# Editing an antibody Fv against a DUF1828 protein

The starting design is an antibody Fv that sits against a largely helical surface of the DUF1828 domain-containing protein from Lactobacillus amylovorus. Every structure and binding outcome here comes from computation, not experiment.

Target sequence: MKDNVINAVFDFTHRINDDGNYRVSFEFRADTKDIDISIATKQYRSVIDILIENHKVSAYMHGQGVVNGQQIASLIWLLNEVDLFVNKVDQMLDKEKR

Starting design: VH: QVQLQESGPGLVKPSETLSLTCTVSGGRSLRGFYSWGWIRQPPGKGLEWIGSIDHSGSTYYNPSLKSRVTISVDTSKNQFSLKMNSMTAADTAVYYCAREISAIKIGGETYYPTIFNYWGQGTLVTVSS VL: QSALTQPPSVSGAPGQRVAISCTGSSANIGDDNLVHWYQQLPRTAPKLLIYGASFRSSGVPDRFSGSQSGTSASLVITGLQPEDEADYFCQSYDNSLKALVFGTGTKVTVL

The predicted pose of the binder on its target:
């Protein structure tokens, strides 16, 4: 059960890291069983946090100033990858309810 | 895979209000960071953005239509809706709903909708007396 | 009055290269206003083709490419195929209008 989600988190964080524009990490809290994924710029400015808790997945996007064209393109790419990941985890969590 | 389906009347009388609903399926609910948009296309012509609603319930309207457009969301039904007042023959078009991926700023900067990655099949609305 | 202008039509034989321009202004095309492209096959809804000026949407063949320079953008189709016959629309955000704007549309005809 949690192994499927953890594998998805591992695959996702590797894909974001391999893109080369972001720093990404995740944290598992053994007492609550929560997973927190943090995505930041190379300068450690937070961009997105993804929480997997209480059989839910949610994403929080931090504010960002006006950026140059390459940063905007990279951000649009990131948002698409987050969408795919959130949908995948959401489906996994729905199956776990039964 | 997310799917969108428009529903509503295909015929509207001049001066009356158009009411359309978009039902979202394939993801369990409307997601918290997506936006949802309405786009129309008069027969044989190009695309016109009508407006969007974001995850917080904030609405963004084409200024040319803003005075007569209302977009709303019902997350319990996985639906969002369009109301357009004072319809005329010029409003005859295919109406599309779409899911929008947008850059959302927290902290006061202007937010821009960017792309529509899933579209409904469209519904023709004819305005005729 | 469209904020993004495209040629009404372009044509090419199978295997040829066609290019579609999208001409705008500093209010709607630039480093902070990226152009996206949609393909609309006959009697269907538009489909996202290119986003962020040059990124291909999932499932889009590499014969489709996009670029953006100054206040203009371009969609290029190499190796033109019969199934590419469609209408193509560019799209961006216009800071002056405070609106999403679509281009005037280009019909691609395969001869």
């Amino acid at each position: 059960m949690k192994d499927n989600v953890i594998n998805a988190v591992f695959d996702f964080t590797h894909r974001i890291n391999d893109d080369g524009n972001y720093r990404v990490s995740f944290e598992f809290r053994a007492d609550t069983k929560d997973i927190d994924i943090s995505i930041a710029t190379k300068q450690y400015r937070s961009v997105i946090d993804i929480l997997i808790e209480n059989h839910k997945v949610s994403a929080y996007m931090h504010g960002q100033g006006v950026v140059n064209g390459q940063q905007i393109a990279s951000l649009i790419w990131l948002l698409n990858e987050v969408d795919l990941f959130v949908n995948k985890v959401d489906q996994m969590l729905d199956k776990e309810k039964r | 895979q997310v799917q969108l389906q428009e529903s509503g009347p295909g015929l509207v009388k001049p001066s009356e209000t158009l009411s359309l609903t978009c039902t979202v399926s394939g993801g369990r609910s409307l997601r918290g960071f997506y936006s949802w948009g309405w786009i129309r296309q008069p027969p044989g012509k190009g695309l016109e953005w009508i407006g969007s609603i974001d995850h917080s319930g904030s609405t963004y309207y084409n200024p040319s239509l803003k005075s007569r457009v209302t977009i709303s969301v019902d997350t319990s039904k996985n639906q969002f809706s369009l109301k357009m007042n004072s319809m005329t023959a010029a409003d005859t078009a295919v109406y599309y709903c779409a899911r929008e991926i947008s850059a959302i700023k927290i902290g006061g900067e202007t937010y821009y909708p960017t792309i529509f990655n899933y579209w409904g099949q469209g519904t023709l609305v004819t305005v005729s007396s | 009055q469209s904020a993004l202008t495209q040629p009404p039509s372009v044509s090419g034989a199978p295997g040829q290269r066609v290019a579609i321009s999208c001409t705008g202004s500093s209010a709607n095309i630039g480093d902070d206003n990226l152009v996206h492209w949609y393909q609309q096959l006959p009697r269907t809804a538009p489909k996202l083709l290119i986003y962020g000026a040059s990124f291909r949407s999932s499932g889009v063949p590499d014969r489709f490419s996009g670029s953006q320079s100054g206040t203009s953008a371009s969609l290029v189709i190499t190796g033109l195929q019969p199934e590419d016959e469609a209408d193509y629309f560019c799209q961006s955000y216009d800071n002056s209008l405070k609106a999403l704007v679509f281009g005037t549309g280009t019909k691609v005809t395969v001869l």

Numbering runs sequentially along each chain rather than following an antibody scheme. Binder residues are marked heavy or light, and all others belong to the target.

Heavy Tyr34 hydrogen bonds to target Asp83, which also forms a salt bridge with heavy Arg99. Nonpolar contacts make up the rest: heavy Phe33 rests on Ala59 and Val82, heavy Ile101 on Leu79, and heavy Ile104 on Met61. The light chain lies along a target helix, with light Asp32 against Ile72, light Leu34 against Ala73, and the framework residue light Tyr51 against Ile76.

## Design 1: light positions 31 and 34

Changing light Asp31 to Tyr and light Leu34 to Tyr appears inconsequential for predicted binding. In CDR-L1, position 31 trades a glancing contact with Gly69 for one with Val67. Light Tyr34 lies against Asn68, Gly69 and Ile72 instead of Ala73, and hydrogen bonds to the Gly69 backbone. The pose shifts, so the rings may rearrange the interface without improving it. The starting design remains the current lead.

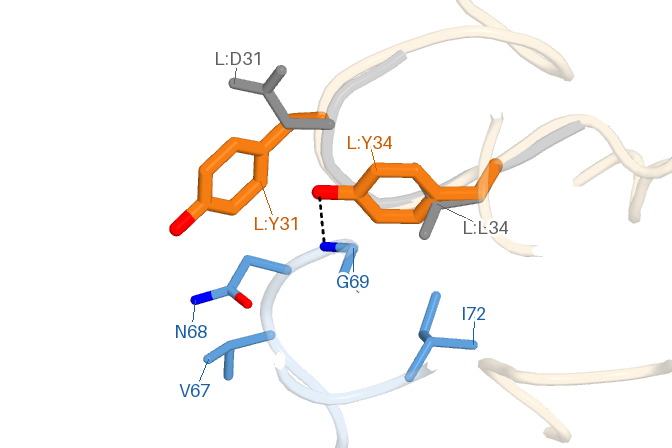
Light Asp31 to Tyr and light Leu34 to Tyr, with old side chains gray, new ones orange, and target Val67, Asn68, Gly69 and Ile72 blue. Here and below, any dashes link polar atoms that lie close in one sampled model; a bond that most other predictions lack is treated as absent in the text.

## Design 2: heavy positions 28 and 105

Pairing heavy Arg28 to Tyr with heavy Lys105 to Asn seems not to matter for modelled binding. The arginine only grazes Asp90, whereas the tyrosine settles on Val86. Position 105 stays peripheral, brushing Gln64 instead of Val66. The pose shifts, and heavy Tyr112 meets Gln64 while heavy Pro113 meets Ile72. These additions bring no evident advantage, and neither edit is kept.

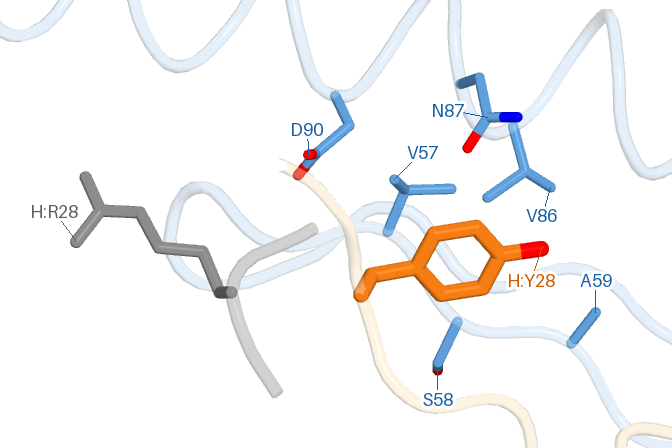
Heavy Arg28 to Tyr, near target Val57, Val86 and Asp90.

## Design 3: heavy position 26

Predicted affinity for the heavy Gly26 to Asn variant stays about the same. Neither residue makes lasting contact with the target, which probably explains the tolerance at this CDR-H1 position. Glycine stays.

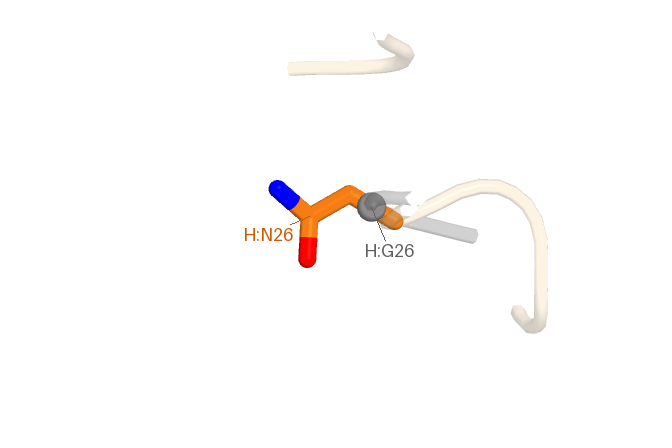
Heavy Gly26 to Asn, with no target residue close enough to draw.

## Design 4: heavy position 104

With heavy Ile104 to Val, computed binding is roughly flat against the current lead. Isoleucine presses on Met61, while valine, one carbon smaller, only skims Met61 and Gln64. That packing seems to contribute little in this setting. The edit is set aside.

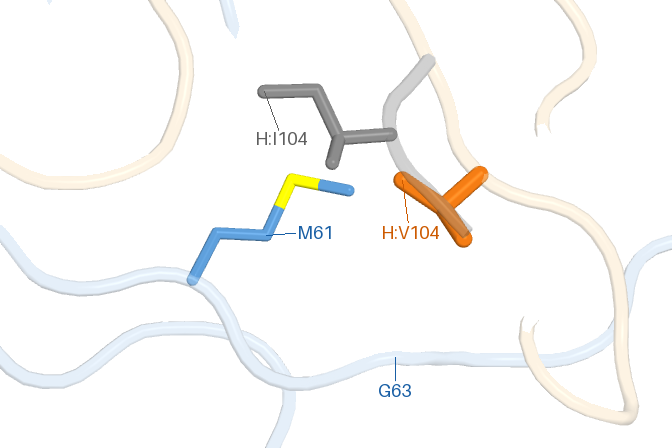
Heavy Ile104 to Val, beside target Met61 and Gly63.

## Design 5: heavy position 28

Against the target, heavy Arg28 to Val is predicted to make an essentially unchanged binder. A faint contact with Asp90 gives way to nonpolar packing against Val86. Heavy Ile115 gains Ile76 and light Tyr51 gains Trp77, but heavy Phe33 loses Ala59. As with tyrosine, reaching Val86 from here brings no clear benefit, and arginine is retained.

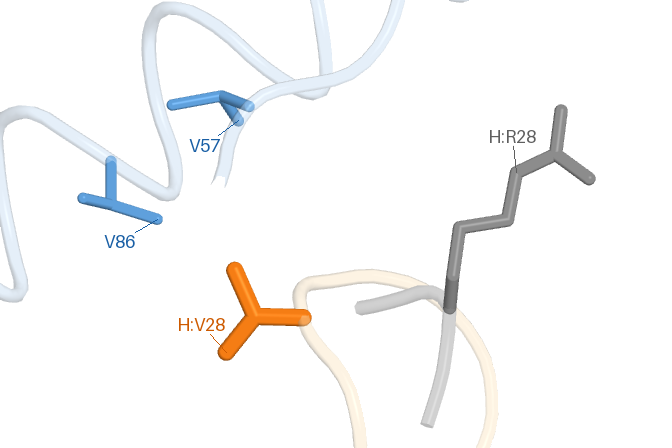
Heavy Arg28 to Val, with target Val57 and Val86.

## Design 6: heavy position 102 and light position 52

Combining heavy Ser102 to Gly with light Gly52 to Ala appears highly beneficial to predicted binding. The serine grazes Met61 and Leu79, and its replacement has no stable contact. In CDR-L2, alanine places a methyl group against Ala73 and Ile76, where glycine held no contact. Heavy Ile115 also meets Ile76.

The methyl suits this nonpolar patch, and the new glycine may let CDR-H3 settle more comfortably, but this design cannot separate their effects. Both edits enter the current lead.

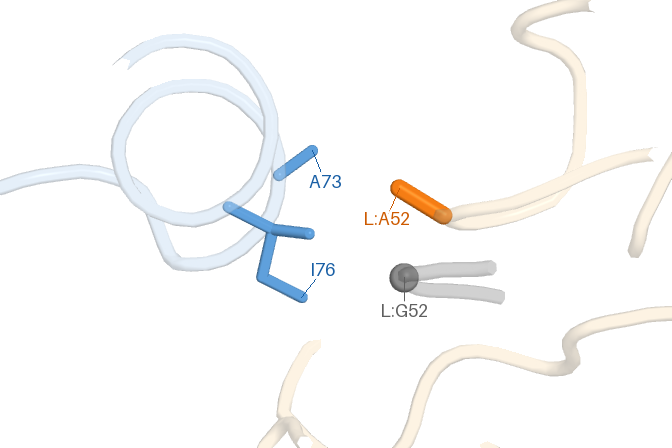
Light Gly52 to Ala, facing target Ala73 and Ile76.

## Design 7: heavy position 33 and light position 52

Heavy Phe33 to Val, together with light Ala52 to Val, seems to hurt modelled binding badly. The phenyl ring spans Ala59, Met61, Leu79 and Val82, bridging strand and helix, whereas heavy Val33 reaches only Met61 and Leu79. Light Val52 keeps alanine's partners, Ala73 and Ile76. An underfilled hydrophobic patch is a plausible cause, though crowding by light Val52 could contribute. Both edits are dropped.

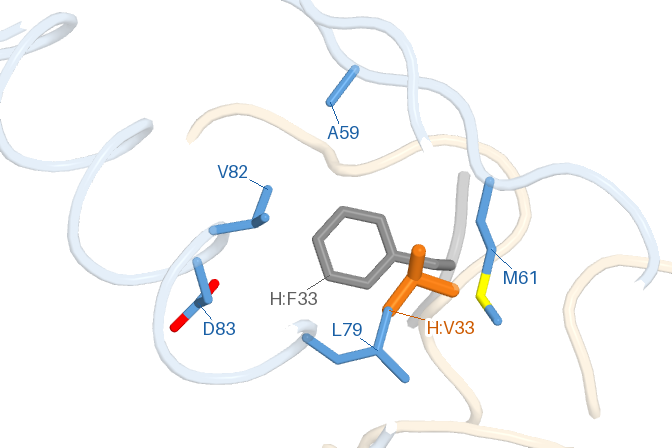
Heavy Phe33 to Val, among target Ala59, Met61, Leu79 and Val82.

## Design 8: heavy position 32

Predicted affinity for the heavy Gly32 to Ser variant goes up. Glycine has no persistent target contact, while serine hydrogen bonds to the backbone of Met61. A small polar residue suits an accessible strand backbone, and this bond probably accounts for the gain. The variant becomes the current lead.

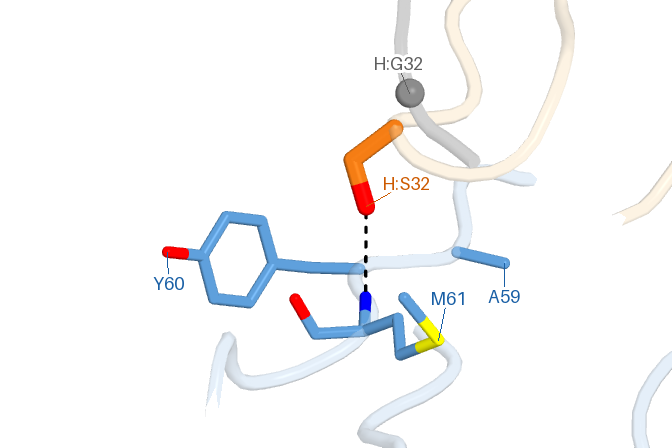
Heavy Gly32 to Ser, alongside target Ala59, Tyr60 and Met61.

## Design 9: heavy positions 27 and 112

With heavy Gly27 to Ser and heavy Tyr112 to Asn, computed binding falls far below that of the current lead. Position 27 brushes Asn87 instead of Asp90, and position 112 has no sustained contact before or after, so local contacts explain little. However, the pose shifts: heavy Asn117 loses its hydrogen bond to Asp83, and light Tyr51 loses both packing and hydrogen bonding with Asn80. Either edit may disturb a loop shape that supports the interface. Neither is kept.

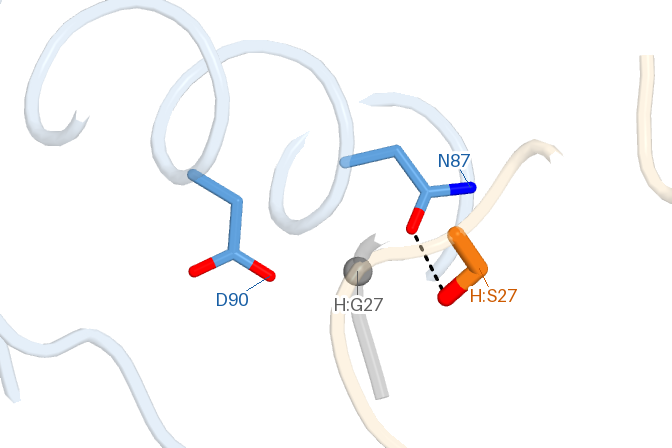
Heavy Gly27 to Ser, near target Asn87 and Asp90.

## Design 10: heavy positions 27 and 118

Heavy Gly27 to His with heavy Tyr118 to Gln is predicted to make a worse binder. The glycine's marginal contact with Asp90 disappears, as do the tyrosine's with Asp83 and Asn87. Heavy Phe33 also loses Ala59. Both designs that replace heavy Gly27 suffer, suggesting its backbone freedom matters, although each carries a second edit. The current lead stands.

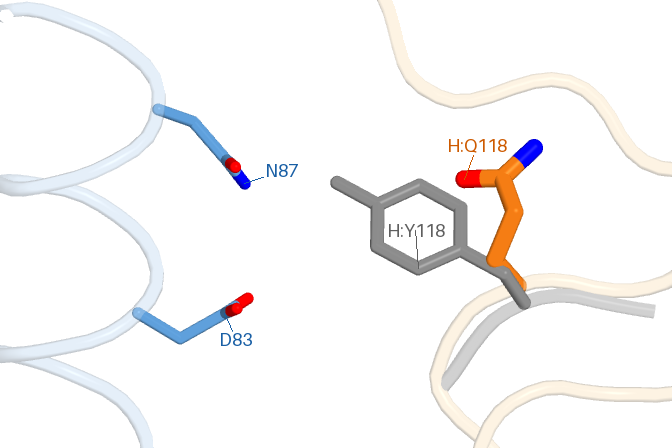
Heavy Tyr118 to Gln, near target Asp83 and Asn87.

## Design 11: heavy position 31 and light position 32

Changing heavy Arg31 to Leu and light Asp32 to Ala appears beneficial to predicted binding. The arginine lies on Val86 and forms a salt bridge with Asp90; leucine gives up the bridge but covers Ala59 as well as Val86. The aspartate hydrogen bonds to the Gly69 backbone and rests on Ile72, whereas alanine merely skims Ile72.

Elsewhere, heavy Ile101 gains Asn80 and heavy Ile106 gains Gln64 and Val66, while heavy Ser32 loses its bond to Met61 and heavy Phe33 loses Ala59. Better packing, with less charge to strip of water, may outweigh the lost polar bonds. Neither edit can be credited alone, and both join the current lead.

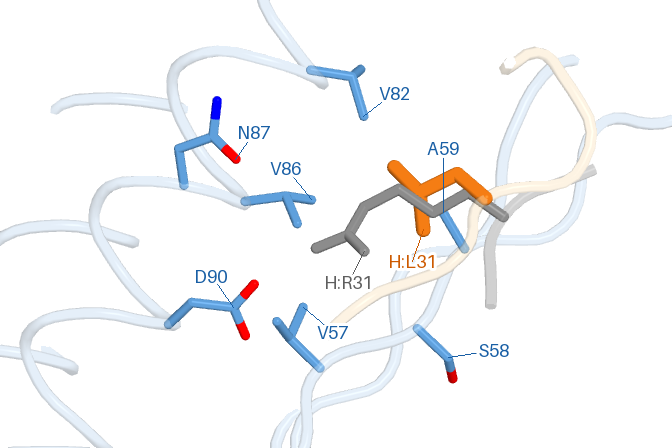
Heavy Arg31 to Leu, with target Ala59, Val86 and Asp90.

## Design 12: light position 52

Reverting light Ala52 to Gly seems not to matter for modelled binding. Packing against Ala73 fades to slight contact with Ala73 and Ile76. The methyl therefore looks dispensable here. This hints that heavy Ser102 to Gly mattered more in design 6, although the background has since changed. Alanine stays.

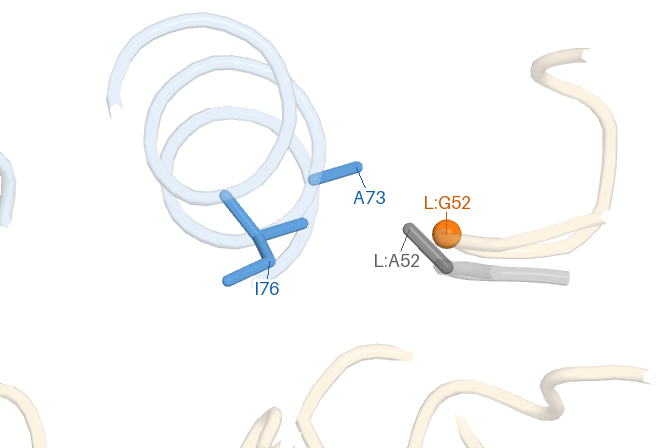
Light Ala52 to Gly, opposite target Ala73 and Ile76.

## Design 13: heavy position 113 and light position 55

Predicted affinity for the variant with heavy Pro113 to Ile and light Phe55 to Asn goes down. Proline covers Ile72 and Ile76, but isoleucine keeps only Ile76. Phenylalanine lies against Ala73 and Trp77, while asparagine hardly reaches Trp77. Asn80 also loses its packing with heavy Ile115 and its hydrogen bond with heavy Asn117. Reduced nonpolar coverage, a less rigid CDR-H3, or both could be responsible. The edits are discarded.

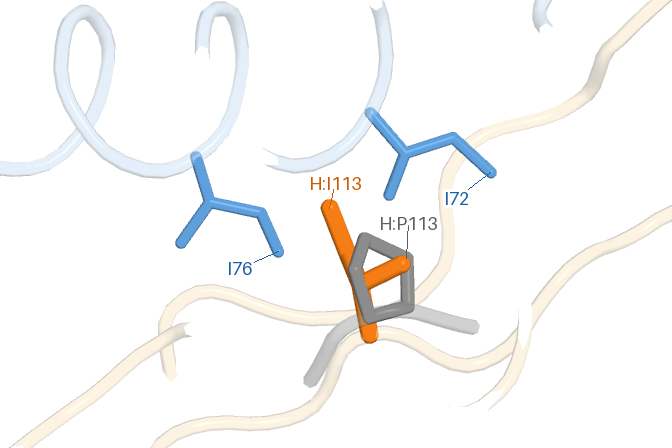
Heavy Pro113 to Ile, beside target Ile72 and Ile76.

## Design 14: light position 52

Light Ala52 to Pro lowers computed binding relative to the current lead. Proline keeps Ala73 and adds Ile76, but heavy Ile101 loses Asn80, and heavy Ile106 leaves Gln64 and Val66 for Ile72. Since glycine and alanine are both tolerated, proline's bulk or constrained backbone may unsettle the fit of CDR-H3. The edit is not carried forward.

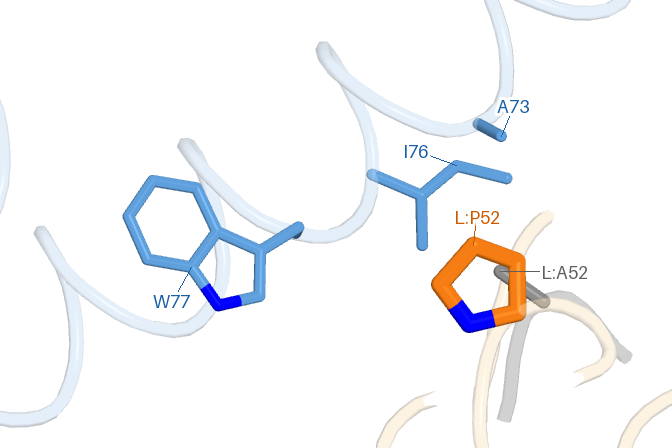
Light Ala52 to Pro, with target Ala73, Ile76 and Trp77.

## Design 15: heavy positions 101 and 115

Against the target, heavy Ile101 to His with heavy Ile115 to Val is expected to make a worse binder. Histidine retains Leu79 and Asn80 but loses Ile76, and the shorter valine lets go of Ile76 and Asn80. Heavy Ser32 regains its bond to Met61, yet hydrogen bonds vanish between heavy Gly107 and Gln64, and from heavy Asn117 to Asn80 and Asp83. One or both isoleucines probably help seat CDR-H3 on the helix, and both are retained.

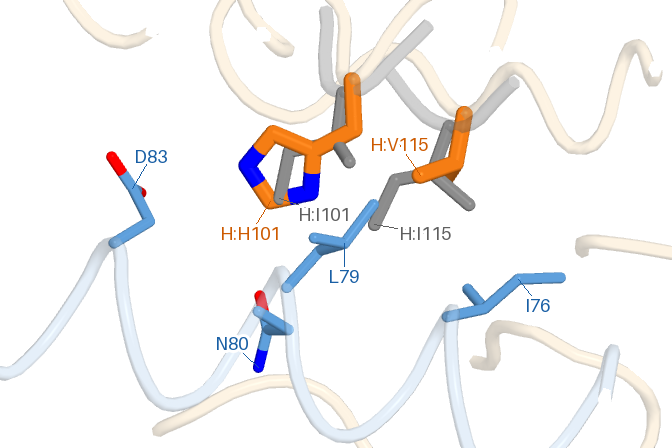
Heavy Ile101 to His and heavy Ile115 to Val, near target Ile76, Leu79, Asn80 and Asp83.

## The final design and what the target wants

Design 11 is the best of the series, with predicted binding far better than the start. It carries heavy Arg31 to Leu, heavy Gly32 to Ser, heavy Ser102 to Gly, light Asp32 to Ala and light Gly52 to Ala.

Final design: VH: QVQLQESGPGLVKPSETLSLTCTVSGGRSLLSFYSWGWIRQPPGKGLEWIGSIDHSGSTYYNPSLKSRVTISVDTSKNQFSLKMNSMTAADTAVYYCAREIGAIKIGGETYYPTIFNYWGQGTLVTVSS VL: QSALTQPPSVSGAPGQRVAISCTGSSANIGDANLVHWYQQLPRTAPKLLIYAASFRSSGVPDRFSGSQSGTSASLVITGLQPEDEADYFCQSYDNSLKALVFGTGTKVTVL

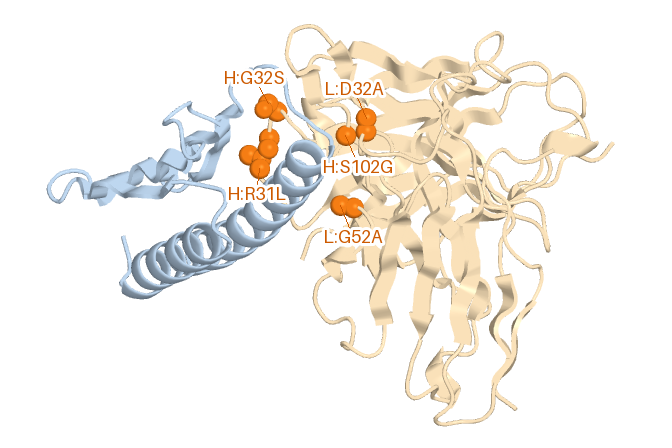
The final complex, with the target pale blue, the binder pale orange, and side chains that differ from the start as orange spheres.

The predictions favor broad hydrophobic coverage. Heavy Leu31 and the aromatic heavy Phe33 bridge the target's strand and helix. Heavy Ile101, Ile104, Pro113 and Ile115 cover the helical face from Ile72 to Asn80, light Tyr51 and Phe55 extend that coverage to Trp77, and heavy Ile106 lies along the loop from Gln64 to Val67.

They also favor matched polar partners: a positive charge at heavy Arg99 and hydrogen bonding from heavy Tyr34 and Asn117 for Asp83, with heavy Asn117 and light Tyr51 serving Asn80. Small residues suit heavy position 32 (serine), light position 52 (alanine or glycine) and probably heavy position 102 (glycine).

The predictions argue against proline at light position 52. Less certainly, because the edits come in pairs, they argue against shrinking heavy Phe33, heavy Ile115 or light Phe55, and against replacing heavy Gly27, Ile101, Tyr112, Pro113 or Tyr118.